# A minibinder against a Bacillota sigma-70 factor

The target is DNA-directed RNA polymerase sigma-70 factor from Bacillota, possibly a single domain of it: MEEVIQREKDLVYRLAFSQCHQKDQADDIFQNVMYRYMKRKPVFESLEHEKAWFIRVTLNCSKTSLKSFWHNKVDEIDEQTYIFEKQEIDLTPYLNKLSKKYNVVLYLFYYEGYSTKEMAELLHIKENNVRVLLNRARNQLRKEIEADEK

The starting design is a 91-residue minibinder: MRDYGFSEEERRRLDRAVRRVMRRAHERLGEREGLTPEQYRRRVMSNPELRRRAADQLGFLIWLFGPGPPSPVLDRLAERLLDSVARRAAA

Predicted starting complex, target first:
């Protein structure tokens, strides 16, 4: 049980940060995820199964249901000041200008390295819809960067 | 560089973009530091973790701007990325 928590803690924390933009809220999500893990005591068939389980539970605990995620028409605009480990190029100010759903798909695609097929399974949508969202998120992020860097 | 779902043609364009960016980095940053192109490249590539992070970030930037016409914004961001990697590798 401790080995699994140590292995997955960084993923859970980073994903929780991407959802809530504040340390206190990310800590609450993290605690809820670990509570569910200790209560359910799931048995994992592989490291991939384990990772997928923690991703799904983290999204469920983040106040954004996967179903509500797709039906939410009001974007949250709150600035995210800290999401990830320090990068050599910091895109966080631009990422924080995007809607929550664009931010999530870019996070899963870029930071976690999921394929569009894997993202479709995680988010419970068709793979073609993931490709459409990812293309829209890419275009919007590019526009934000170009506006600032000109 | 990760597979971003590029076609073979797009992948070739991206490979050329990477080489162009690295060459420009050698010309500007290497000469500023008094380094030959090989010395600069070796410095950038000396730390496996920094190399991996640089490749991931550069691939994302290139994906973000696509295989279209050269972008001054992409070039500036890529130069800042590679400069940061080189500075951290020298420390």
């Amino acid at each position: 049980m401790e080995e699994v928590i140590q292995r997955e803690k960084d993923l859970v924390y980073r994903l929780a940060f991407s959802q809530c933009h504040q340390k206190d809220q990310a800590d609450d999500i993290f605690q809820n995820v670990m509570y569910r893990y200790m209560k359910r005591k799931p048995v994992f068939e592989s490291l991939e199964h384990e990772k997928a389980w923690f991703i799904r539970v983290t999204l469920n605990c983040s106040k954004t249901s996967l179903k509500s995620f797709w039906h939410n028409k009001v974007d949250e605009i709150d600035e995210q000041t800290y999401i990830f480990e320090k990068q050599e190029i910091d895109l966080t100010p631009y990422l924080n200008k995007l809607s929550k759903k664009y931010n999530v798909v870019l996070y899963l695609f870029y930071y976690e390295g999921y394929s569009t097929k894997e993202m479709a399974e995680l988010l419970h949508i068709k793979e073609n819809n993931v490709r459409v969202l990812l293309n829209r998120a890419r275009n919007q992020l590019r526009k934000e960067i170009e506006a600032d860097e000109k | 560089m990760r597979d971003y779902g590029f076609s073979e043609e797009e992948r070739r364009r991206l490979d050329r973009a990477v080489r162009r960016v690295m060459r420009r980095a050698h010309e500007r940053l290497g000469e500023r530091e008094g380094l030959t192109p090989e010395q600069y490249r070796r410095r950038v590539m000396s730390n496996p973790e920094l190399r991996r992070r640089a490749a991931d970030q550069l691939g994302f930037l290139i994906w973000l701007f696509g295989p279209g016409p050269p972008s001054p914004v992409l070039d500036r961001l890529a130069e800042r990325l590679l400069d940061s990697v080189a500075r951290r590798a020298a420390a």

The site has a largely nonpolar middle, formed by target Leu91, Leu106, Phe109, Tyr110, Leu134 and Leu141 and bordered by Arg138 and Arg142. Binder helix 3 lies across it, with the binder's N-terminal loop alongside. Binder helix 4 faces two acidic flanks, a target loop bearing Glu88 and a helix end bearing Glu149.

All structures and binding effects here are computed predictions, not measurements. Each round alters the working design, the best one so far.

## The middle of the site

What happens to binding when the binder carries phenylalanine in place of Tyr4, tryptophan in place of Asp56 and aspartate in place of Leu64? Binding probably deteriorates sharply. Binder Leu64, on helix 3, rests against target Arg138, Leu141 and Arg142, while Tyr4 meets target Phe109 and Asp56 grazes target Tyr110. The variant cannot be placed reliably. Burying a charge at position 64 is a plausible cause, though the other substitutions may contribute.

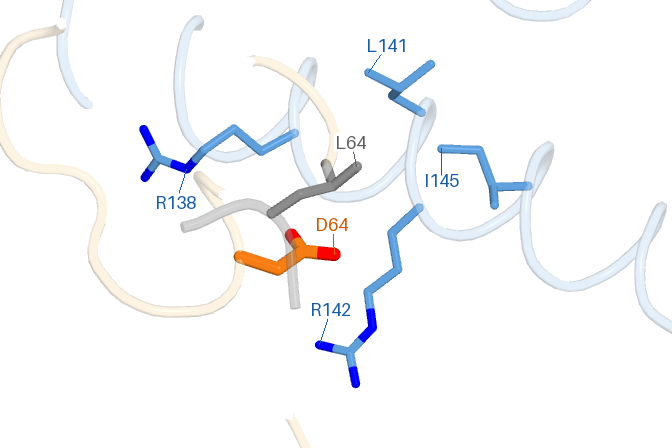
Aspartate (new, orange) in place of binder Leu64 (old, gray), with target Arg138, Leu141, Arg142 and Ile145 in blue. The close-ups each come from a single predicted structure, whose polar contacts are dashed; the discussion ignores those that don't recur across predictions.

Do glutamate in place of Leu50, asparagine in place of Phe60 and phenylalanine in place of Leu81 improve the binder's predicted affinity? No, it drops steeply. Binder Phe60 sits among target Leu91, Leu106, Tyr110 and Leu141, and both replaced leucines lie by target Glu88. No dependable pose emerges. A small polar amide is probably a poor stand-in for a ring in such oily surroundings, although this round does not isolate it.

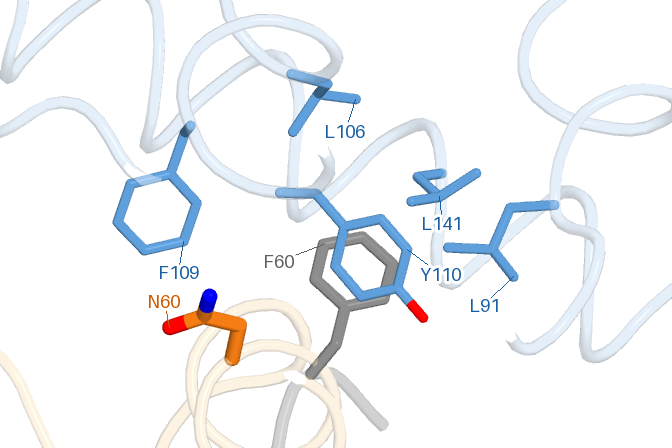
Asparagine in place of binder Phe60, with target Leu91, Leu106, Phe109, Tyr110 and Leu141.

What do isoleucine in place of binder Arg2 and glutamate in place of Leu64 do to binding? They are predicted to impair it severely, so the starting design stays. Isoleucine cannot supply the side-chain hydrogen bond from binder Arg2 to the backbone of target Tyr110, and the variant's placement is uncertain. A second failure involving an acid at position 64 suggests that the neighbouring target arginines matter here as hydrocarbon surfaces more than as charges.

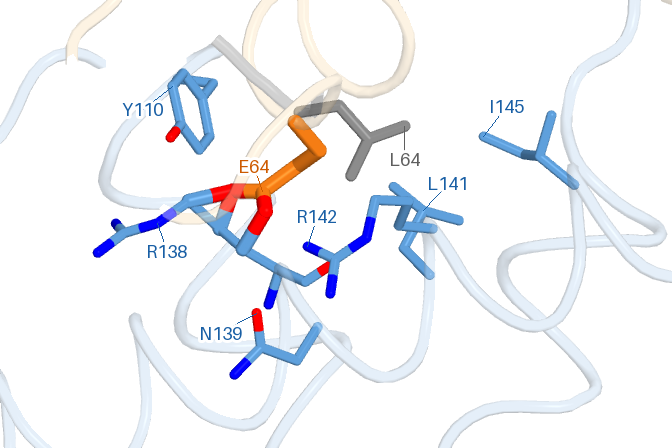
Glutamate in place of binder Leu64, with target Arg138, Leu141, Arg142 and their neighbours.

## Around target Tyr110 and the acidic flanks

How would aspartate in place of Trp63 and isoleucine in place of Val85 change the binder's engagement with the target? They strengthen modelled engagement, and both enter the working design. Binder Trp63 covers target Leu106, Phe109, Leu134 and Arg138, whereas the short aspartate touches and hydrogen-bonds to target Tyr110. Binder Tyr4 and Phe6 now reach target Arg138, perhaps compensating for the lost ring. Binder Ile85 meets target Glu88 as valine does. Neither substitution can claim the gain alone.

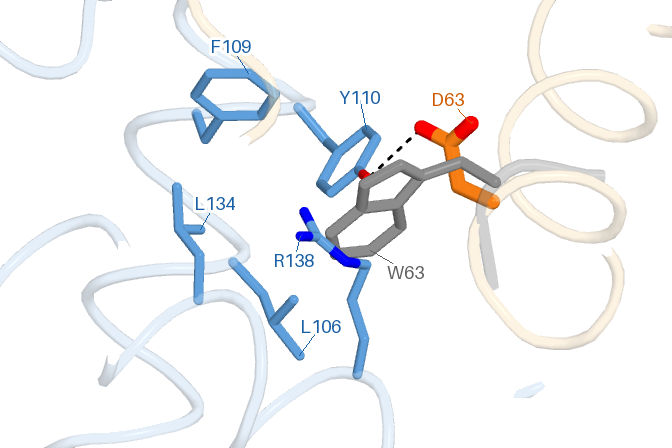
Aspartate in place of binder Trp63, with target Leu106, Phe109, Tyr110, Leu134 and Arg138.

What happens when the binder carries leucine in place of Arg53, phenylalanine in place of Arg76 and glycine in place of Arg88? Binding probably becomes far weaker. Binder Arg53 hydrogen-bonds to the target backbone at Lys86, binder Arg76 does so at Glu149 and Lys150, and binder Arg88 forms a salt bridge with target Glu88. No trustworthy pose remains, plausibly because positive charge disappears opposite both acidic flanks at once.

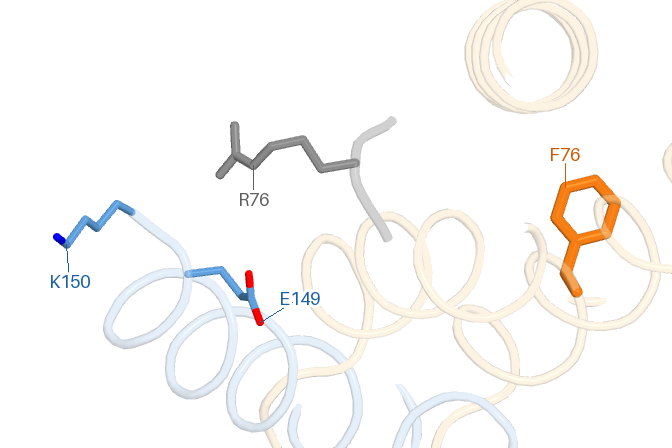
Phenylalanine in place of binder Arg76, laid onto the earlier pose, with target Glu149 and Lys150.

Do leucine in place of Val21 and tryptophan in place of Asp63 improve the binder's computed affinity? No, it holds about steady, and neither is kept. Binder position 21, on helix 1, has no lasting target contact either way. Tryptophan again covers target Leu106, Phe109, Leu134 and Arg138, but binder Tyr4 and Phe6 let go of target Arg138. The two arrangements may be of similar worth.

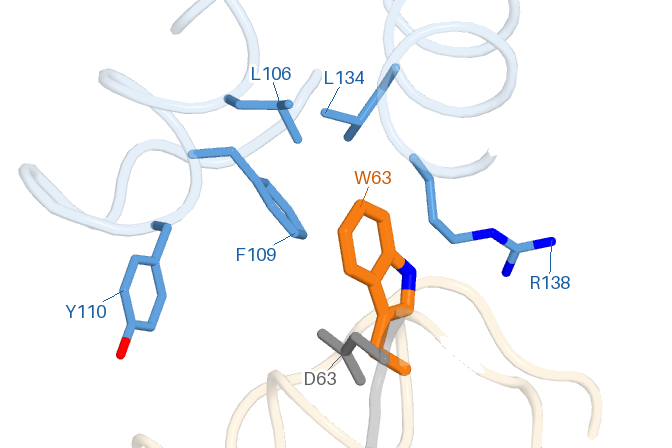
Tryptophan in place of binder Asp63, with target Leu106, Phe109, Tyr110, Leu134 and Arg138.

What do alanine in place of Val73, tyrosine in place of Arg76 and glutamine in place of Leu81, all on binder helix 4, do to binding? They are expected to impair it greatly. Binder Val73 and Arg76 hold the target around Glu149, while binder Leu81 leans on target Glu88 and Ile89. The variant has no reliable placement, so lost packing and lost hydrogen bonds both remain possible causes.

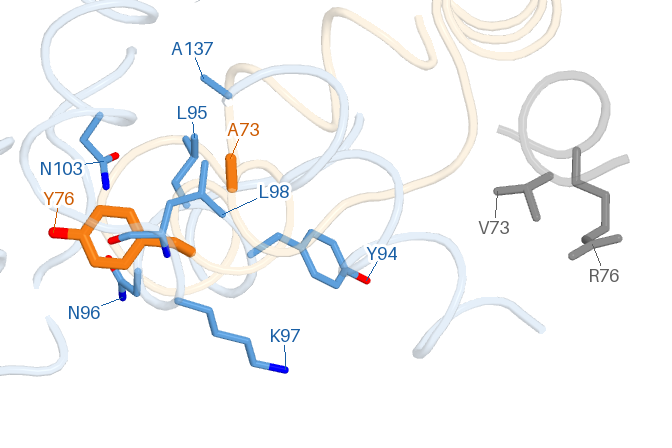
Alanine and tyrosine in place of binder Val73 and Arg76, laid onto the earlier pose, with target Tyr94 through Leu98, Asn103 and Ala137.

How would glutamate in place of Asp3, lysine in place of Arg52 and leucine in place of Gln57 change the binder's engagement? They greatly weaken predicted engagement, leaving the pose unresolved. Binder Asp3 pairs with target Arg131 and binder Arg52 has no regular partner, and both replacements preserve charge. Suspicion therefore falls on losing binder Gln57, whose amide hydrogen-bonds to target Gln87 and the backbone of Glu88 and Ile89, as leucine cannot.

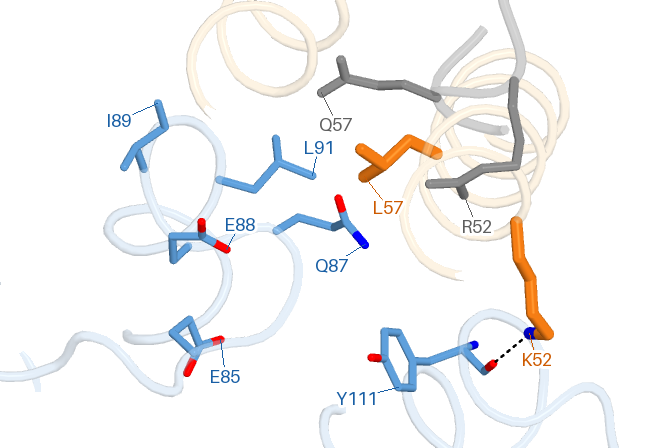
Leucine and lysine in place of binder Gln57 and Arg52, with target residues including Glu85, Gln87, Glu88 and Ile89.

What happens when the binder carries leucine in place of Gly59 and tryptophan in place of Asp63? Binding probably improves, and both are carried forward. Binder Trp63 returns to target Leu106, Phe109, Leu134 and Arg138, and binder Arg2 regains its hydrogen bond to the backbone of target Tyr110. Tryptophan brings no net gain when paired with binder Leu21, which points toward Leu59. That residue makes no steady target contact, but may stabilize helix 3 better than flexible glycine.

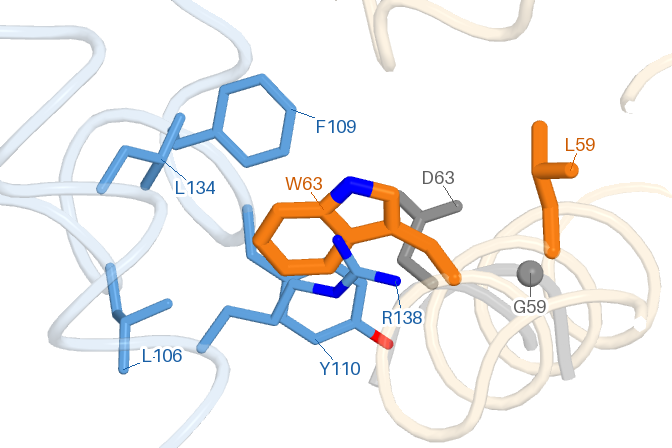
Tryptophan and leucine in place of binder Asp63 and Gly59, with target Leu106, Phe109, Tyr110, Leu134 and Arg138.

Do phenylalanine in place of Met22, glutamate in place of Arg28 and glutamate in place of Asp56 improve the binder's predicted affinity? No, it falls a long way. The two helix 1 positions have no lasting target contact, and either acid at position 56 only brushes target Tyr110. Binder Gln57 loses a hydrogen bond to target Glu88 and binder Phe65 leaves target Ile145, but such shifts hardly explain so large a drop.

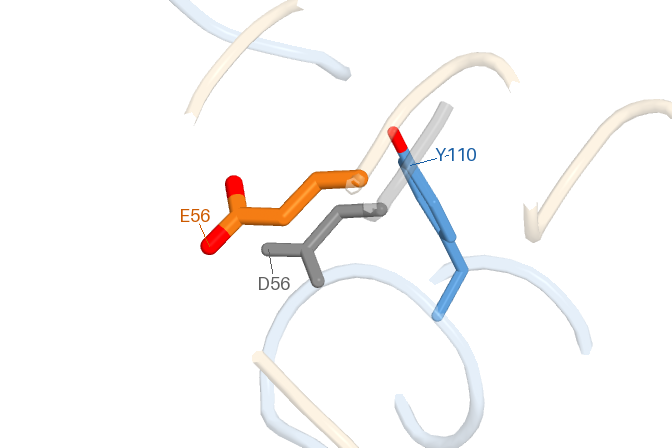
Glutamate in place of binder Asp56, with target Tyr110.

## The binder's aromatic side chains

What do isoleucine in place of binder Tyr4 and isoleucine in place of Arg80 do to binding? They are predicted to impair it. Binder Ile4 keeps the contact with target Phe109 and adds Leu134 and Asn135. Binder position 80 trades a salt bridge with target Glu149 for packing against target Ile89. The added packing apparently fails to repay what is lost, possibly that charge pair.

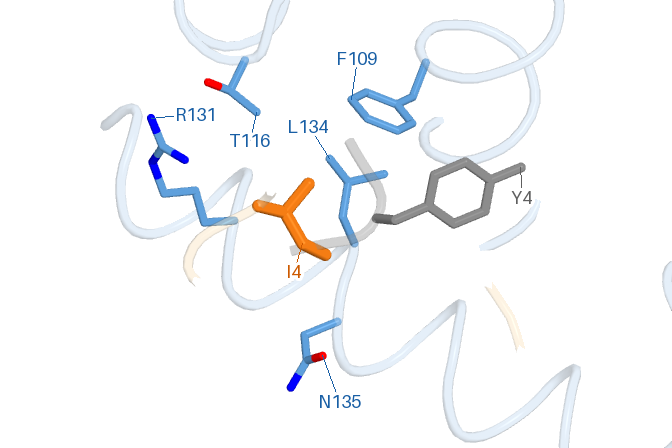
Isoleucine in place of binder Tyr4, with the old binder laid onto the new pose near target Phe109, Leu134 and Asn135.

How would proline in place of Asp3, phenylalanine in place of Trp63 and valine in place of Ile85 change the binder's engagement? They weaken modelled engagement markedly. The smaller ring at position 63 retains target Phe109, Leu134 and Arg138 but misses Leu106. Binder Pro3 gains a backbone hydrogen bond with target Gly113, while binder Tyr4 slides from target Phe109 to Tyr110. Binder Val85 still meets target Glu88, leaving the ring and the shifted loop as likelier causes.

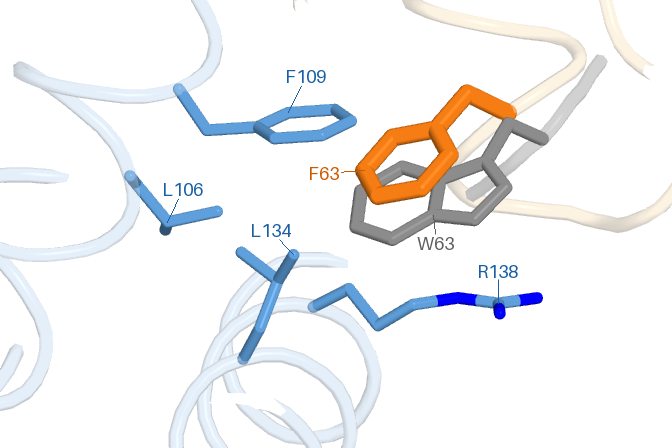
Phenylalanine in place of binder Trp63, with target Leu106, Phe109, Leu134 and Arg138.

What happens when the binder carries glutamate in place of Pro48, phenylalanine in place of Trp63 and lysine in place of Arg76? Binding probably deteriorates badly. Binder Pro48 has no regular target partner, while Trp63 covers the patch around target Leu106 and Arg76 bonds to the backbone of target Glu149. Lysine keeps arginine's charge but lacks its forked hydrogen-bonding group. Without a credible pose, the contacts cannot apportion the loss.

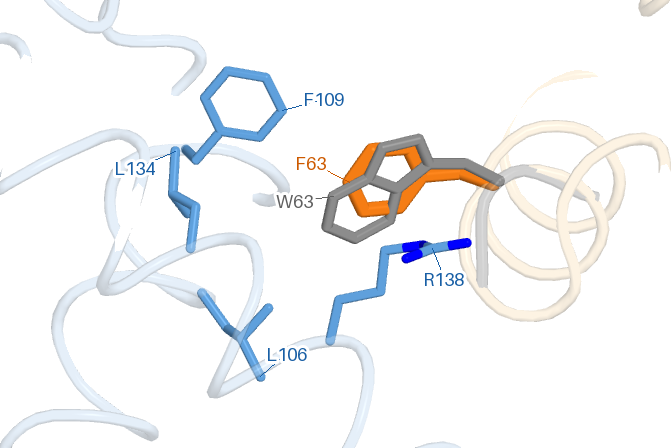
Phenylalanine in place of binder Trp63, beside target Leu106, Phe109, Leu134 and Arg138.

Do aspartate in place of Glu8 and phenylalanine in place of Trp63 improve the binder's expected affinity? No, it drops heavily. Binder position 8 makes no steady target contact, so this round is the clearest evidence against Phe63. Its ring touches target Phe109, Tyr110 and Arg138 but loses Leu106 and Leu134. Size alone is no explanation, since aspartate serves here in an earlier design. Phenylalanine may offer neither tryptophan's reach nor aspartate's hydrogen bond.

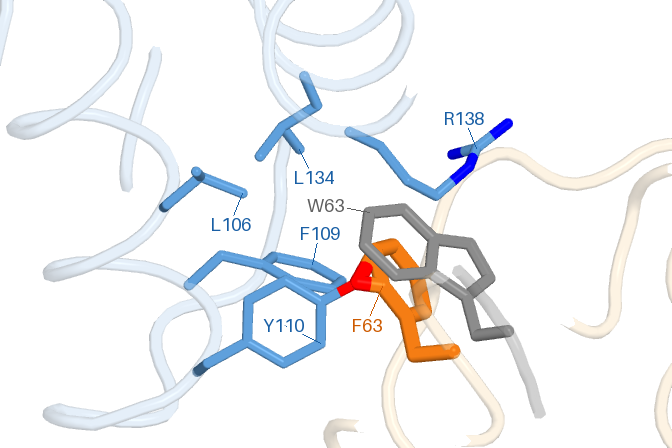
Phenylalanine in place of binder Trp63, with target Leu106, Phe109, Tyr110, Leu134 and Arg138.

What do phenylalanine in place of binder Arg53 and methionine in place of Phe60 do to binding? They impair computed binding severely, and no convincing pose appears. Binder Arg53 pairs with target Glu88 and bonds to the backbone of Lys86, neither of which phenylalanine can do. Flexible methionine may also fit target Leu91, Tyr110 and Leu141 less well than a flat ring, but the effects cannot be separated.

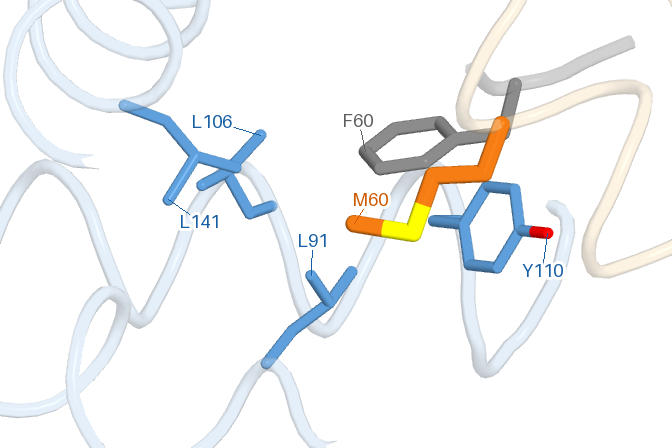
Methionine in place of binder Phe60, with target Leu91, Leu106, Tyr110 and Leu141.

## Binder helix 4 and the target's glutamates

How would glutamate in place of Asp3, glutamate in place of Arg76 and serine in place of Arg80 change the binder's engagement? They sharply weaken predicted engagement. Binder Asp3 only skims the target, but both arginines hold target Glu149. The variant adopts a different pose in which none of the new residues keeps a steady contact. Exchanging attraction for repulsion at this flank is a likely reason.

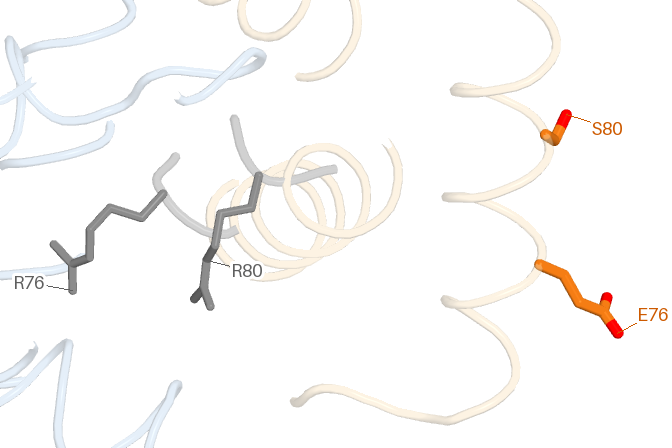
Glutamate and serine in place of binder Arg76 and Arg80, with the old binder laid onto the new pose.

What happens when the binder carries arginine in place of Leu50 and tryptophan in place of Arg76? Binding probably gets much worse. Binder Arg50 forms a salt bridge with target Glu88, which leucine hardly reaches. However, binder Trp76 loses hold of target Glu149, and binder Gln57 and Trp63 each give up a hydrogen bond. The new charge pair seems unable to offset these losses.

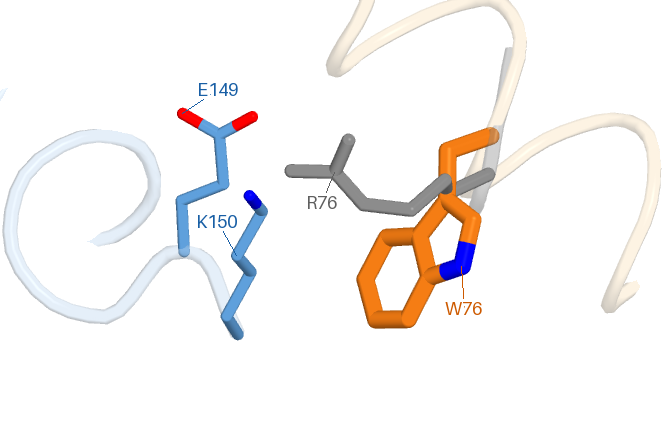
Tryptophan in place of binder Arg76, with target Glu149 and Lys150.

Do alanine in place of Arg19, leucine in place of Val21 and alanine in place of Ser84 improve the binder's predicted affinity? Yes, it rises, and all three join the working design. Binder Ala84 rests against target Glu88 as serine does, and the helix 1 positions have no lasting target contact. Binder Arg53 gains packing against target Glu85, though binder Glu49 also nears that like charge. The contacts explain little, so the gain may reflect steadier helices, which alanine and leucine tend to favor.

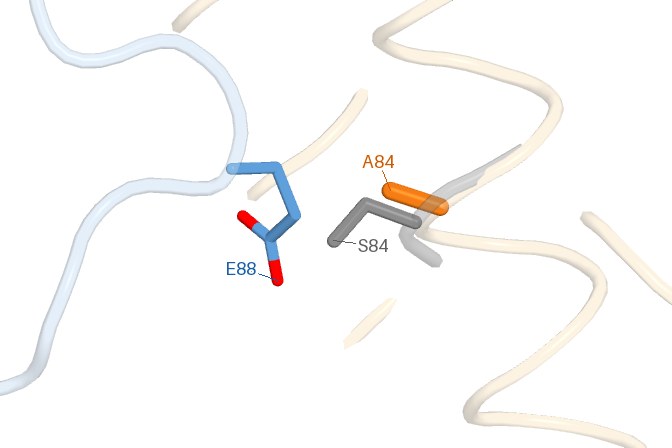
Alanine in place of binder Ser84, with target Glu88.

## The whole interface

The best design overall is: MRDYGFSEEERRRLDRAVARLMRRAHERLGEREGLTPEQYRRRVMSNPELRRRAADQLLFLIWLFGPGPPSPVLDRLAERLLDAIARRAAA

It differs from the start by Ala19, Leu21, Leu59, Ala84 and Ile85, and is predicted to bind far better, with a confidently modelled interface.

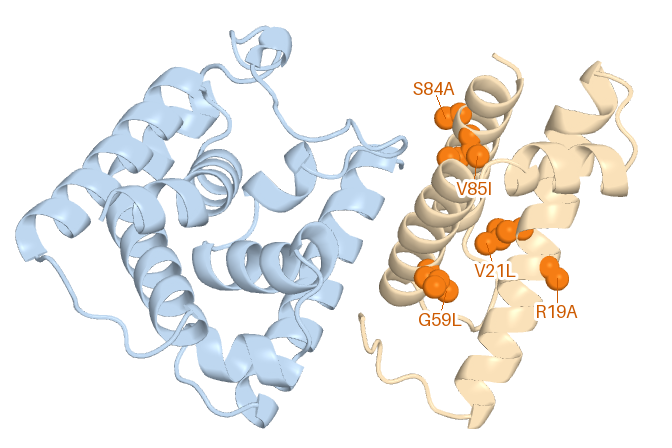
The final complex, with the target pale blue, the binder pale orange and side chains that differ from the start as orange spheres.

In the middle of the site, the predictions favor large nonpolar side chains on binder helix 3: Phe60 against target Leu91, Tyr110 and Leu141, Trp63 reaching target Leu106, and Leu64 against target Arg138 and Leu141. Aspartate appears a workable alternative at position 63.

On the flanks, they favor hydrogen-bond donors and positive charge. Binder Arg53, Gln57 and Arg88 hold the target's Glu88 loop, while binder Arg76 and Arg80 hold target Glu149.

They disfavor designs with an acid at binder position 64, phenylalanine at 63, or replacements for Phe60, Gln57 or the flanking arginines, although each is tested only alongside other substitutions. The favored design preserves these contacts and places alanine, leucine or isoleucine in the helices around them.